# Fitting a Helical Minibinder to a CENP-V/GFA Domain

A surface that mixes exposed backbone, hydroxyl groups, charges and hydrophobic side chains poses a double problem. A binder must cover the nonpolar parts while compensating the polar groups for the water it displaces. The site considered here, on a bacterial CENP-V/GFA domain-containing protein, was such a surface. All structures and binding outcomes below were computed, and none came from an assay.

Target sequence: MGGQETEPVTGGCLCGRVRYEASARPRVHYCHCTMCRRSTGSAFAVLAWIPRRSLRWVGEERPSERRSSPIARRGFCDRCGTPITLAYDHGDEIALHAGTLDQPDAFPPGYHYGVESRLAWVDCGAGLRSGRTKERWG

Starting minibinder, 88 residues: GLVEYLAADPEAFARIARLAPSGDPFIHNYNMYRAFAARARARYERSGSEADRRELESIQRSLRAIIRDMEEDHRRAMRRRARTGELR

Predicted complex (target, then binder):
Amino acid sequence: MGGQETEPVTGGCLCGRVRYEASARPRVHYCHCTMCRRSTGSAFAVLAWIPRRSLRWVGEERPSERRSSPIARRGFCDRCGTPITLAYDHGDEIALHAGTLDQPDAFPPGYHYGVESRLAWVDCGAGLRSGRTKERWG
Amino acid sequence: GLVEYLAADPEAFARIARLAPSGDPFIHNYNMYRAFAARARARYERSGSEADRRELESIQRSLRAIIRDMEEDHRRAMRRRARTGELR
Repeated sequence: MGGQETEPVTGGCLCGRVRYEASARPRVHYCHCTMCRRSTGSAFAVLAWIPRRSLRWVGEERPSERRSSPIARRGFCDRCGTPITLAYDHGDEIALHAGTLDQPDAFPPGYHYGVESRLAWVDCGAGLRSGRTKERWG
Repeated sequence: GLVEYLAADPEAFARIARLAPSGDPFIHNYNMYRAFAARARARYERSGSEADRRELESIQRSLRAIIRDMEEDHRRAMRRRARTGELR
């Protein structure tokens, strides 16, 4: 795997008020889990994980946050509704929703997660490795 | 108690969580935090430090909260069904 940083990791919400920069290349995956579907209103999410310390908020506002489970907070723009982040209380990484990246094609997903919950009509990411939540943490 | 039993037995937790309407998120959160707890326990067993003990205890509290959240989801689903007459 090359260590080159050829594209900036920047992004933000639909209305532009929440903006970020990251100094690390993200680890990107499809997420088929039910929480990601419901929190985005989409058939799946694509999450770009970076170290928490590599993320800077550079826009006029920071995201608003809501606790989505006993262990998770999800960030969003309260002006336009864009979901932006997912973080766990005891994790040292934070996920950015890949749809908020300025150059999303530079950071394609490398695997599927939560495939036990994948909707039967979703056909994406052919040939990528797949994992169930039990397999990752079990 | 039941919460401590489920914290120690992932297959028992998974069987019960699959009965809930939204079982997959509980199973994901549980498995992740069980792994966090195992790593924190190993660190504390090596170090004996107060900081590692506090981290382990914090993670264990979160694992118990995940289990209680699953139980509350069950209660909410049962209350909805009773109110609408959909229980069988």

In the starting model, binder helix 3 ran from Thr34, Met35 and Ser117 of the target, past its Tyr88, Tyr113 and Trp137, to its His90. Binder helix 4 lay against the target loops bearing Pro70, Ile71 and His90. A script chose the mutations, all in the binder, and each mutant was compared with its parent, the best design at that point.

## Helix 3 and its flanks

The mutant with glutamate in place of Pro25 and leucine in place of Met32 kept about the predicted binding strength of the parent. Glu25 lay against target Thr34 and Met35 as proline had, and Leu32 took over methionine's packing with target Tyr88 and Trp137. Although binder Phe36 lost touch with that tryptophan, both replacements appeared to be adequate substitutes. The starting design remained the parent.

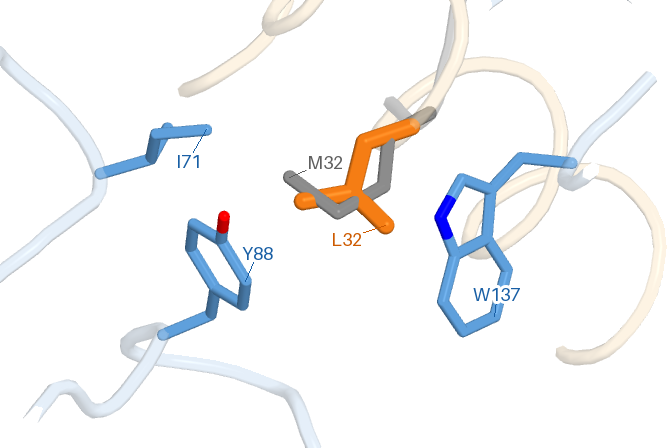
Leucine in place of Met32 beside target Ile71, Tyr88 and Trp137, with the old side chain gray, the new one orange and target residues blue. Only one of the repeated predictions is pictured each time, with dashes for its possible hydrogen bonds; the text goes by what most predictions agree on, which may be fewer bonds.

For serine in place of Pro25, the result was improved predicted binding. Ser25 still touched target Met35 and now hydrogen-bonded to its backbone, which proline had no donor to do. Nearby, binder Ser22 met target Thr34, while binder Asp24 gained contact with target Cys33 and a hydrogen bond to the Thr34 backbone. The small polar residue probably let this end of the helix seat more closely. This mutant became the parent.

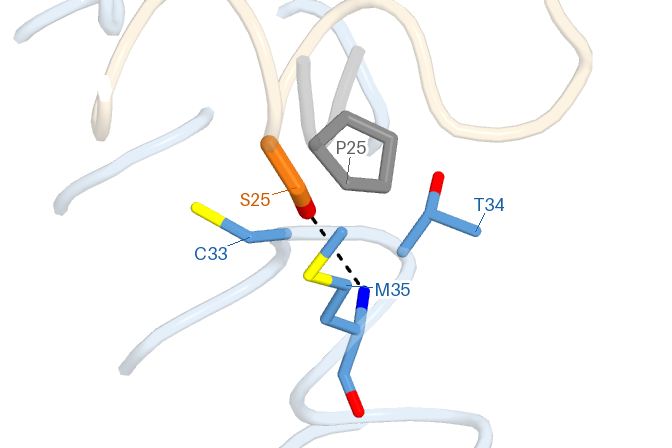
Serine in place of Pro25, with target Cys33, Thr34 and Met35.

The computed effect of isoleucine in place of Asp24, together with histidine in place of Phe36, was strongly unfavorable. The mutant could not be placed reliably on the target. In the parent, Asp24 had hydrogen-bonded to target Thr34 and Ser117, and Phe36 had covered target His90, Gly91 and Trp137. An isoleucine side chain cannot form such bonds, but either mutation might have contributed, and neither was kept.

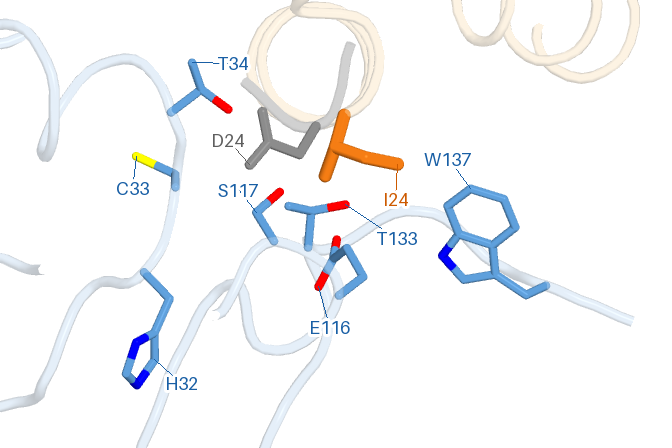
Isoleucine in place of Asp24, with target residues including Cys33, Thr34, Glu116 and Ser117.

When introduced into helix 2, aspartate in place of Arg18 had no appreciable effect on predicted binding. Arginine had held a positive charge near target Lys134, and aspartate turned that repulsion into a salt bridge. Ion pairs at the rim of an interface compete with water, which may explain why this one brought no clear gain. The parent was retained.

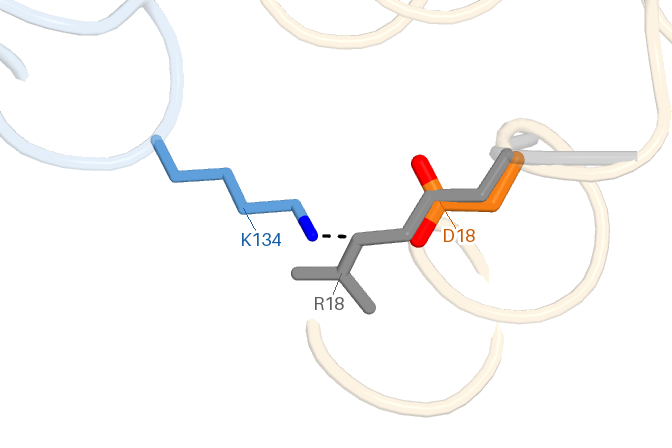
Aspartate in place of Arg18, with target Lys134.

With leucine in place of Ala65, on helix 4, the modelled interaction stayed about as strong as the parent's. Both side chains rested on target Pro70, while elsewhere binder Ser22 lost contact with target Thr34. The added hydrocarbon apparently found little more to cover, and alanine stayed.

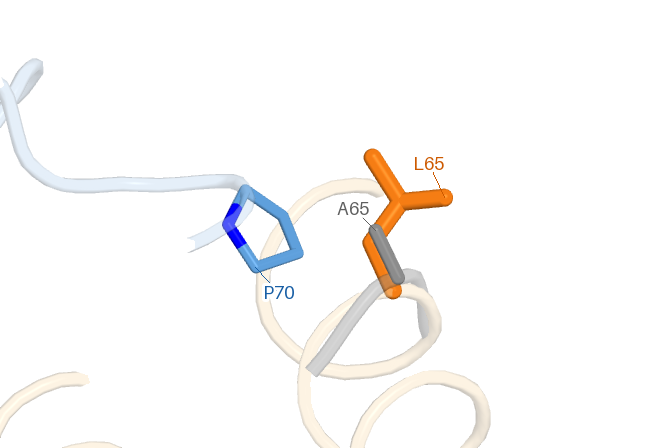
Leucine in place of Ala65, with target Pro70.

The verdict on histidine in place of Asp24 plus isoleucine in place of His28 was much poorer predicted binding. No trustworthy bound arrangement emerged. The pair removed both the carboxylate that had engaged target Thr34 and Ser117 and the imidazole that had hydrogen-bonded to target Tyr88 and Tyr113. Their separate costs could not be read from this mutant, which was discarded.

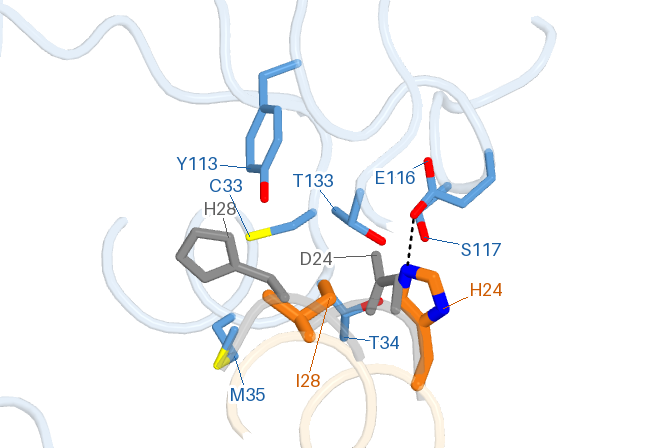
Histidine in place of Asp24 and isoleucine in place of His28, with target residues including Thr34, Tyr113, Ser117 and Thr133.

Aspartate in place of Pro21, combined with leucine in place of Phe36, had an essentially null effect on computed binding. Loop position 21 only grazed target Thr34 with either residue. Leu36 merely brushed target His90, whereas phenylalanine had lain against His90, Gly91 and Trp137, so the ring's packing seemed dispensable. The parent did not change.

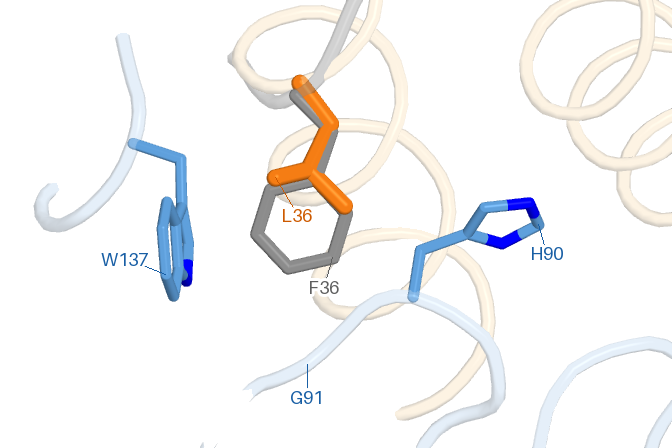
Leucine in place of Phe36, with target His90, Gly91 and Trp137.

Introduced together, serine in place of Asp24 and glycine in place of Asp69 impaired predicted binding. Neither new residue held a stable contact. The hydrogen bonds from position 24 to target Thr34, Ser117 and Thr133 vanished, as did the contacts of binder Asp69 with target Pro70 and binder Ser22 with target Thr34. Serine was perhaps too short to span aspartate's partners, and glycine may also have loosened helix 4. Both aspartates were kept.

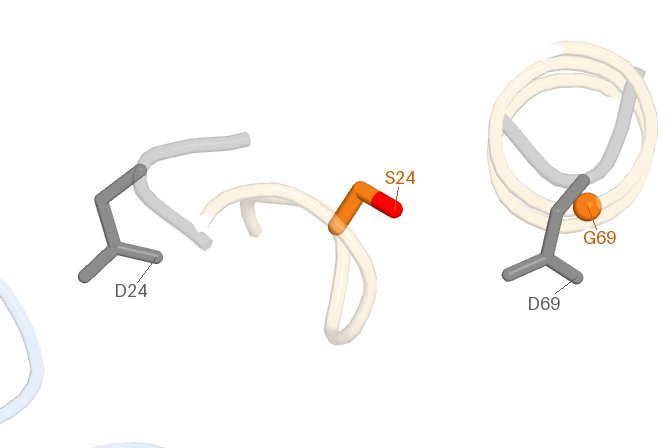
Serine in place of Asp24 and glycine in place of Asp69, with the old binder laid onto the new pose and no target residue near enough to draw.

## Helix 4 and the helix 2 edge

The modelled interaction lost much of its strength with lysine in place of Ile59 and valine in place of Ile66, and the complex had no dependable structure. In the parent, Ile59 had leaned on target His90 and Ile66 on target Ile71. Lysine brought a charge to a packing position, where shedding water would be costly, while valine shortened a hydrophobic side chain. The pair was dropped.

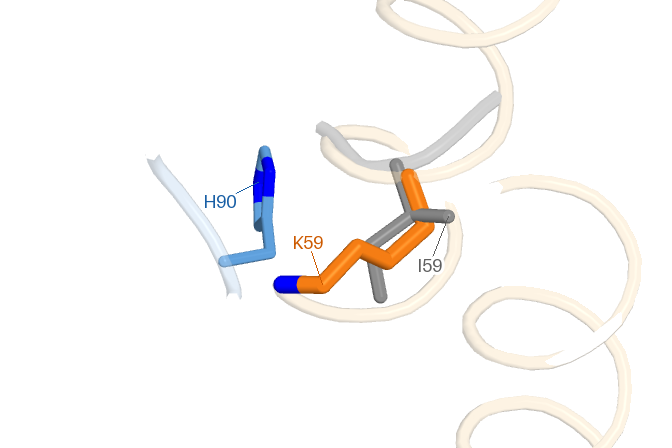
Lysine in place of Ile59, with target His90 and the mutant laid onto the earlier design's pose.

For valine in place of both Ile59 and Ile66, the outcome was essentially unchanged predicted binding. The smaller branched residues preserved the contacts with target His90 and Ile71, respectively. Because this mutant differed from the preceding one only at position 59, lysine was the likely cause of that large loss. The parent again stood.

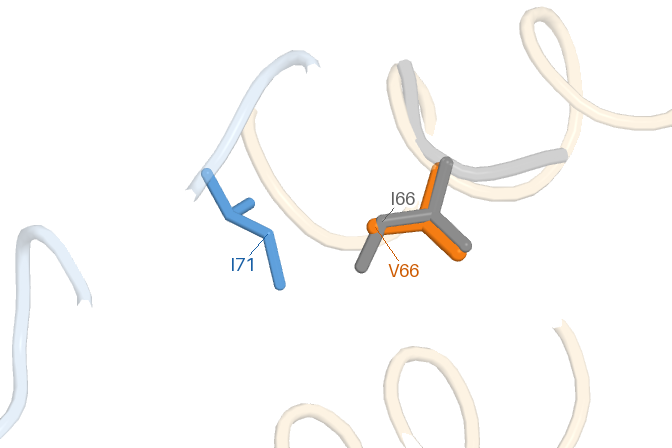
Valine in place of Ile66, with target Ile71.

The predicted effect of glutamate in place of Arg18, paired with valine in place of Ile66, was favorable. Glu18 replaced the repulsion from target Lys134 with a salt bridge, Val66 stayed against target Ile71, and binder Ser25 gained a hydrogen bond to the backbone of target Thr34. Aspartate at position 18 had formed the same bridge without benefit, so charge reversal alone was an incomplete explanation. Glutamate's longer reach, a subtle adjustment around valine, or both may have mattered. Both mutations passed into the new parent.

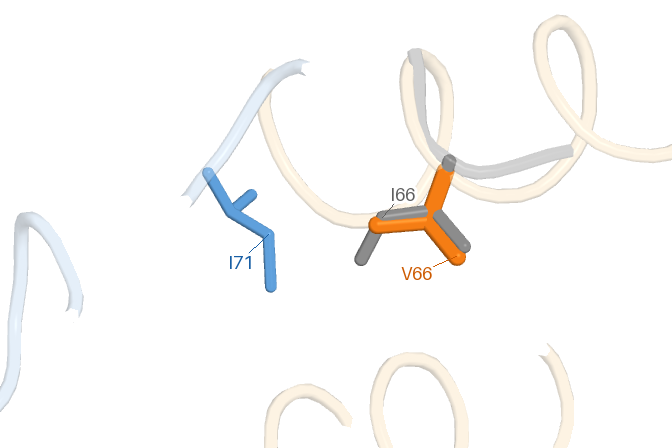
Valine in place of Ile66, shown beside Ile71 of the target.

## The middle of helix 3

When introduced into this parent, glutamate in place of Asn29 improved predicted binding. Glu29 preserved asparagine's contact with target Ile71 and added a hydrogen bond to target Ser69, while binder Ser22 shifted from target Thr34 to Met35. Glutamate plausibly suited this mixed patch because its methylene groups could lie along the isoleucine while its carboxylate reached the serine. The mutation was carried forward.

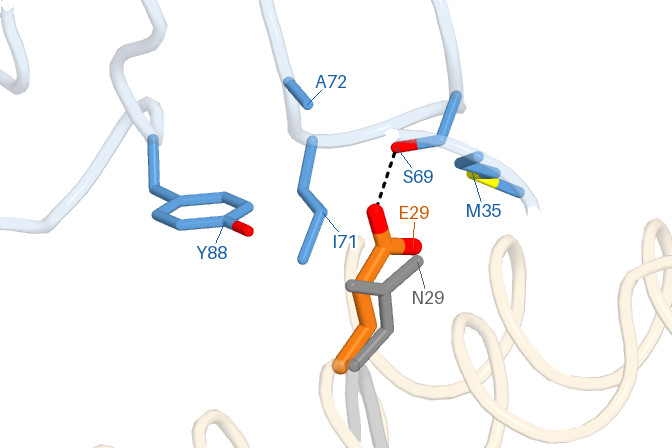
Glutamate in place of Asn29, with target Met35, Ser69, Ile71, Ala72 and Tyr88.

The mutant with serine in place of Met32 lost predicted binding strength against the parent. Methionine had packed against target Tyr88 and Trp137, whereas serine made only a glancing contact with target Arg136. Together with the earlier tolerance of leucine, this suggested that the aromatic patch needed a nonpolar side chain long enough to reach it. Met32 was retained.

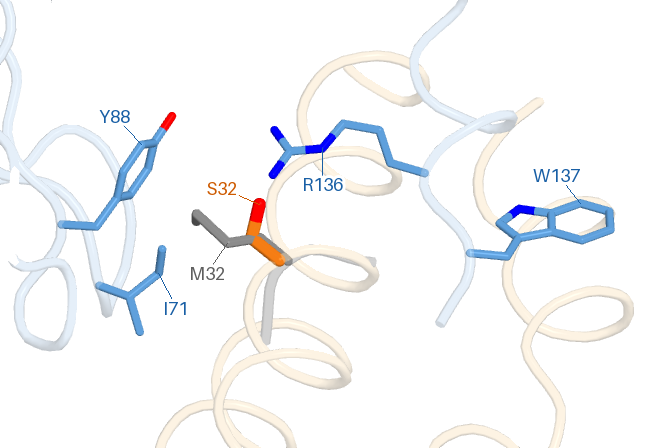
Serine in place of Met32, with target Ile71, Tyr88, Arg136 and Trp137.

The finding for glycine in place of His28 was that computed binding hardly changed. Histidine had hydrogen-bonded to target Tyr88 and Tyr113 and packed against Tyr113, Thr133 and Trp137, and glycine left only faint contact with that last group. The contacts did not explain why so much could be removed at no evident cost. The parent kept its histidine.

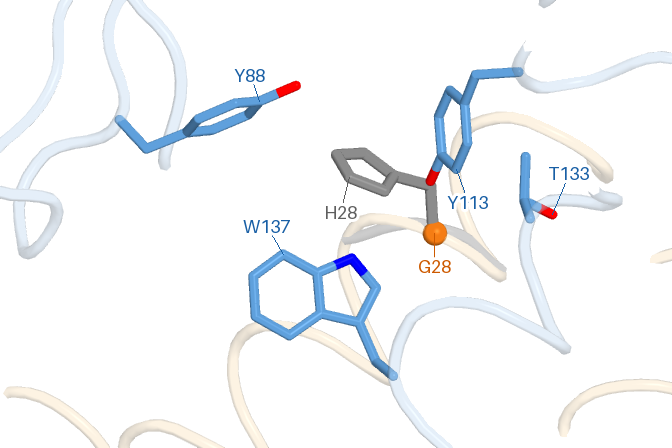
Glycine in place of His28, with target Tyr88, Tyr113, Thr133 and Trp137.

Aspartate in place of Glu29, along with valine in place of Phe36, had a strongly unfavorable effect on predicted binding. Yet Asp29 still engaged target Ser69 and Ile71, and Val36 touched target His90, though no longer Gly91. Binder Ser58 lost its hydrogen bond to target His90, while binder His28 and Val66 gained contacts with target Tyr88 and Pro70, respectively. Two shorter residues, both relatively poor helix formers, may have strained or shifted helix 3. Neither could be blamed alone, and both were set aside.

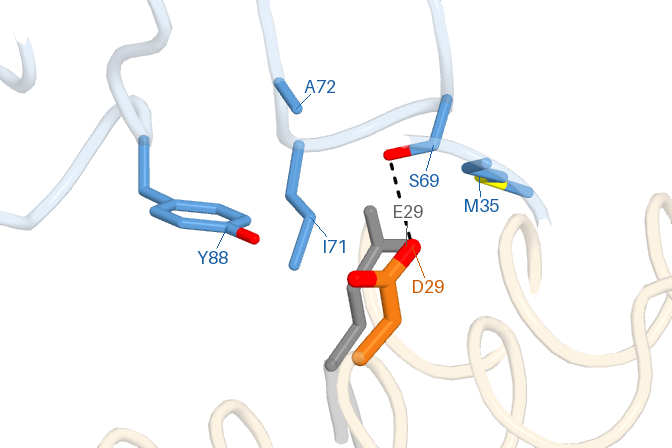
Aspartate in place of Glu29, with target Met35, Ser69, Ile71, Ala72 and Tyr88.

## Across the face, from target His90 to Met35

Placed in the same parent, leucine in place of Phe36 and methionine in place of Glu55 left predicted binding about where it was. Leucine again gave up the ring's packing with target His90 and Gly91, and position 55 only skimmed His90 before and after. This second tolerance of leucine supported the view that position 36 need not be aromatic. Neither mutation was adopted.

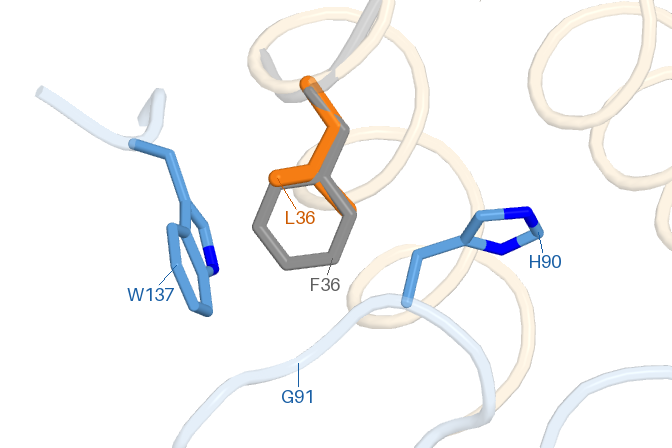
Leucine in place of Phe36, beside His90, Gly91 and Trp137 of the target.

With glutamine in place of Ala14 and arginine in place of Asp24, the modelled interaction became far weaker. Position 14 remained at the fringe of target Lys134, but Arg24 lost aspartate's hydrogen bonds and scarcely reached target Thr34. The salt bridge from binder Glu18 also broke, as did the Ser22 packing and Ser25 hydrogen bond to target Met35. A long cation at a site that had held a compact anion probably displaced this end of the binder, although arginine was not tested alone. The mutant was rejected.

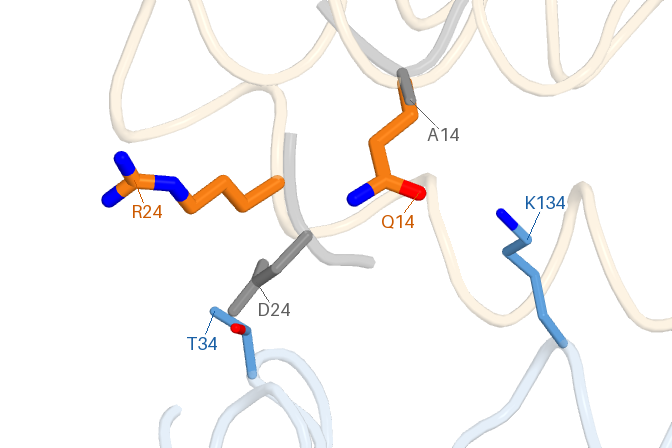
Arginine in place of Asp24 and glutamine in place of Ala14, with target Thr34 and Lys134 and the old binder laid onto the new pose.

For tyrosine in place of Met32 with leucine in place of Val66, the result was much poorer predicted binding. Tyr32 kept contact with target Tyr88 but not Trp137. Leu66 exchanged valine's packing against target Ile71 for marginal contacts with Ser69, Pro70 and Ile71. Both replacements were larger yet packed less well, suggesting a mismatch of shape at one or both positions. The parent was kept.

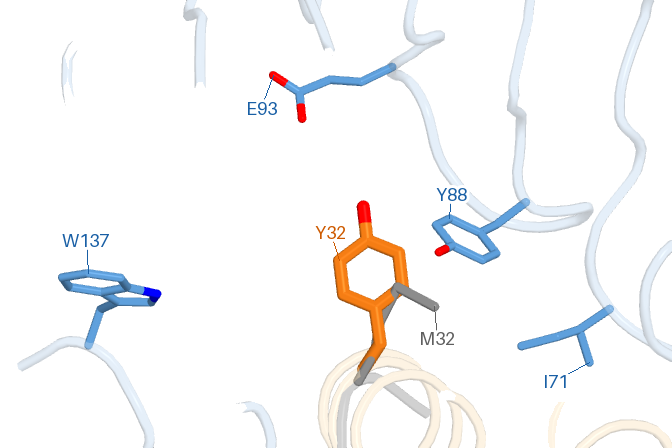
Tyrosine in place of Met32, with target Ile71, Tyr88, Glu93 and Trp137.

The computed effect of tyrosine in place of Phe26, together with arginine in place of Glu55, was favorable. Tyr26 lay against target Met35 just as phenylalanine had. Arg55 hydrogen-bonded to the backbone of target His90, a residue that glutamate had hardly reached. Arginine's length and donor groups offered a plausible explanation, but the mutations were not separated, so the gain belonged to the pair. Both were kept.

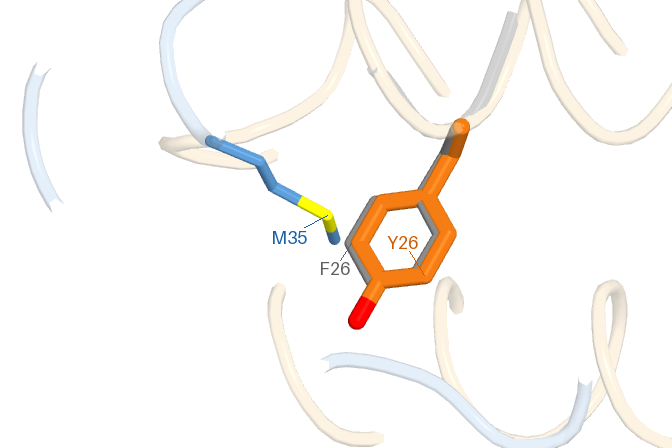
Tyrosine in place of Phe26, with target Met35.

## The assembled interface

That last mutant was the best design overall, with far better predicted binding than the start. It carried glutamate in place of Arg18, serine in place of Pro25, tyrosine in place of Phe26, glutamate in place of Asn29, arginine in place of Glu55 and valine in place of Ile66. Its interface was modelled with confidence.

Final sequence: GLVEYLAADPEAFARIAELAPSGDSYIHEYNMYRAFAARARARYERSGSEADRRRLESIQRSLRAVIRDMEEDHRRAMRRRARTGELR

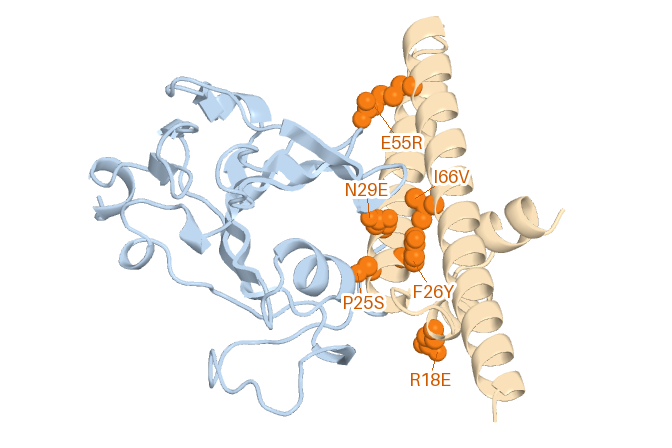
The whole final complex, with the target pale blue, the binder pale orange and the side chains that differ from the start as orange spheres.

The predictions favored compact polar residues at the beginning of binder helix 3: aspartate at position 24 to bond with target Thr34 and Ser117, and serine at 25 to engage the backbone of target Thr34 and Met35. Every mutant lacking Asp24 fared worse, although each carried a second mutation. Farther along, they favored glutamate at 29 for target Ser69 and Ile71, and methionine or leucine at 32 against target Tyr88. On helix 4, isoleucine or valine suited positions 59 and 66, facing target His90 and Ile71.

At the edges, the preferred binder offered Glu18 to target Lys134, Tyr26 to target Met35 and Arg55 to the backbone of target His90, each supported only as part of a double mutation. Binder Tyr33 also hydrogen-bonded to that histidine but was never varied. Binder His28 and Phe36 seemed less important than their contacts implied, since glycine and leucine, respectively, were tolerated there.

The predictions argued against replacing Asp24, shrinking position 32 to serine or putting lysine at 59, and against combining Asp29 with Val36 or Tyr32 with Leu66. Overall, they favored a binder with moderately sized nonpolar residues at the packing positions and polar side chains of suitable length to reach the target's hydroxyl groups and exposed backbone.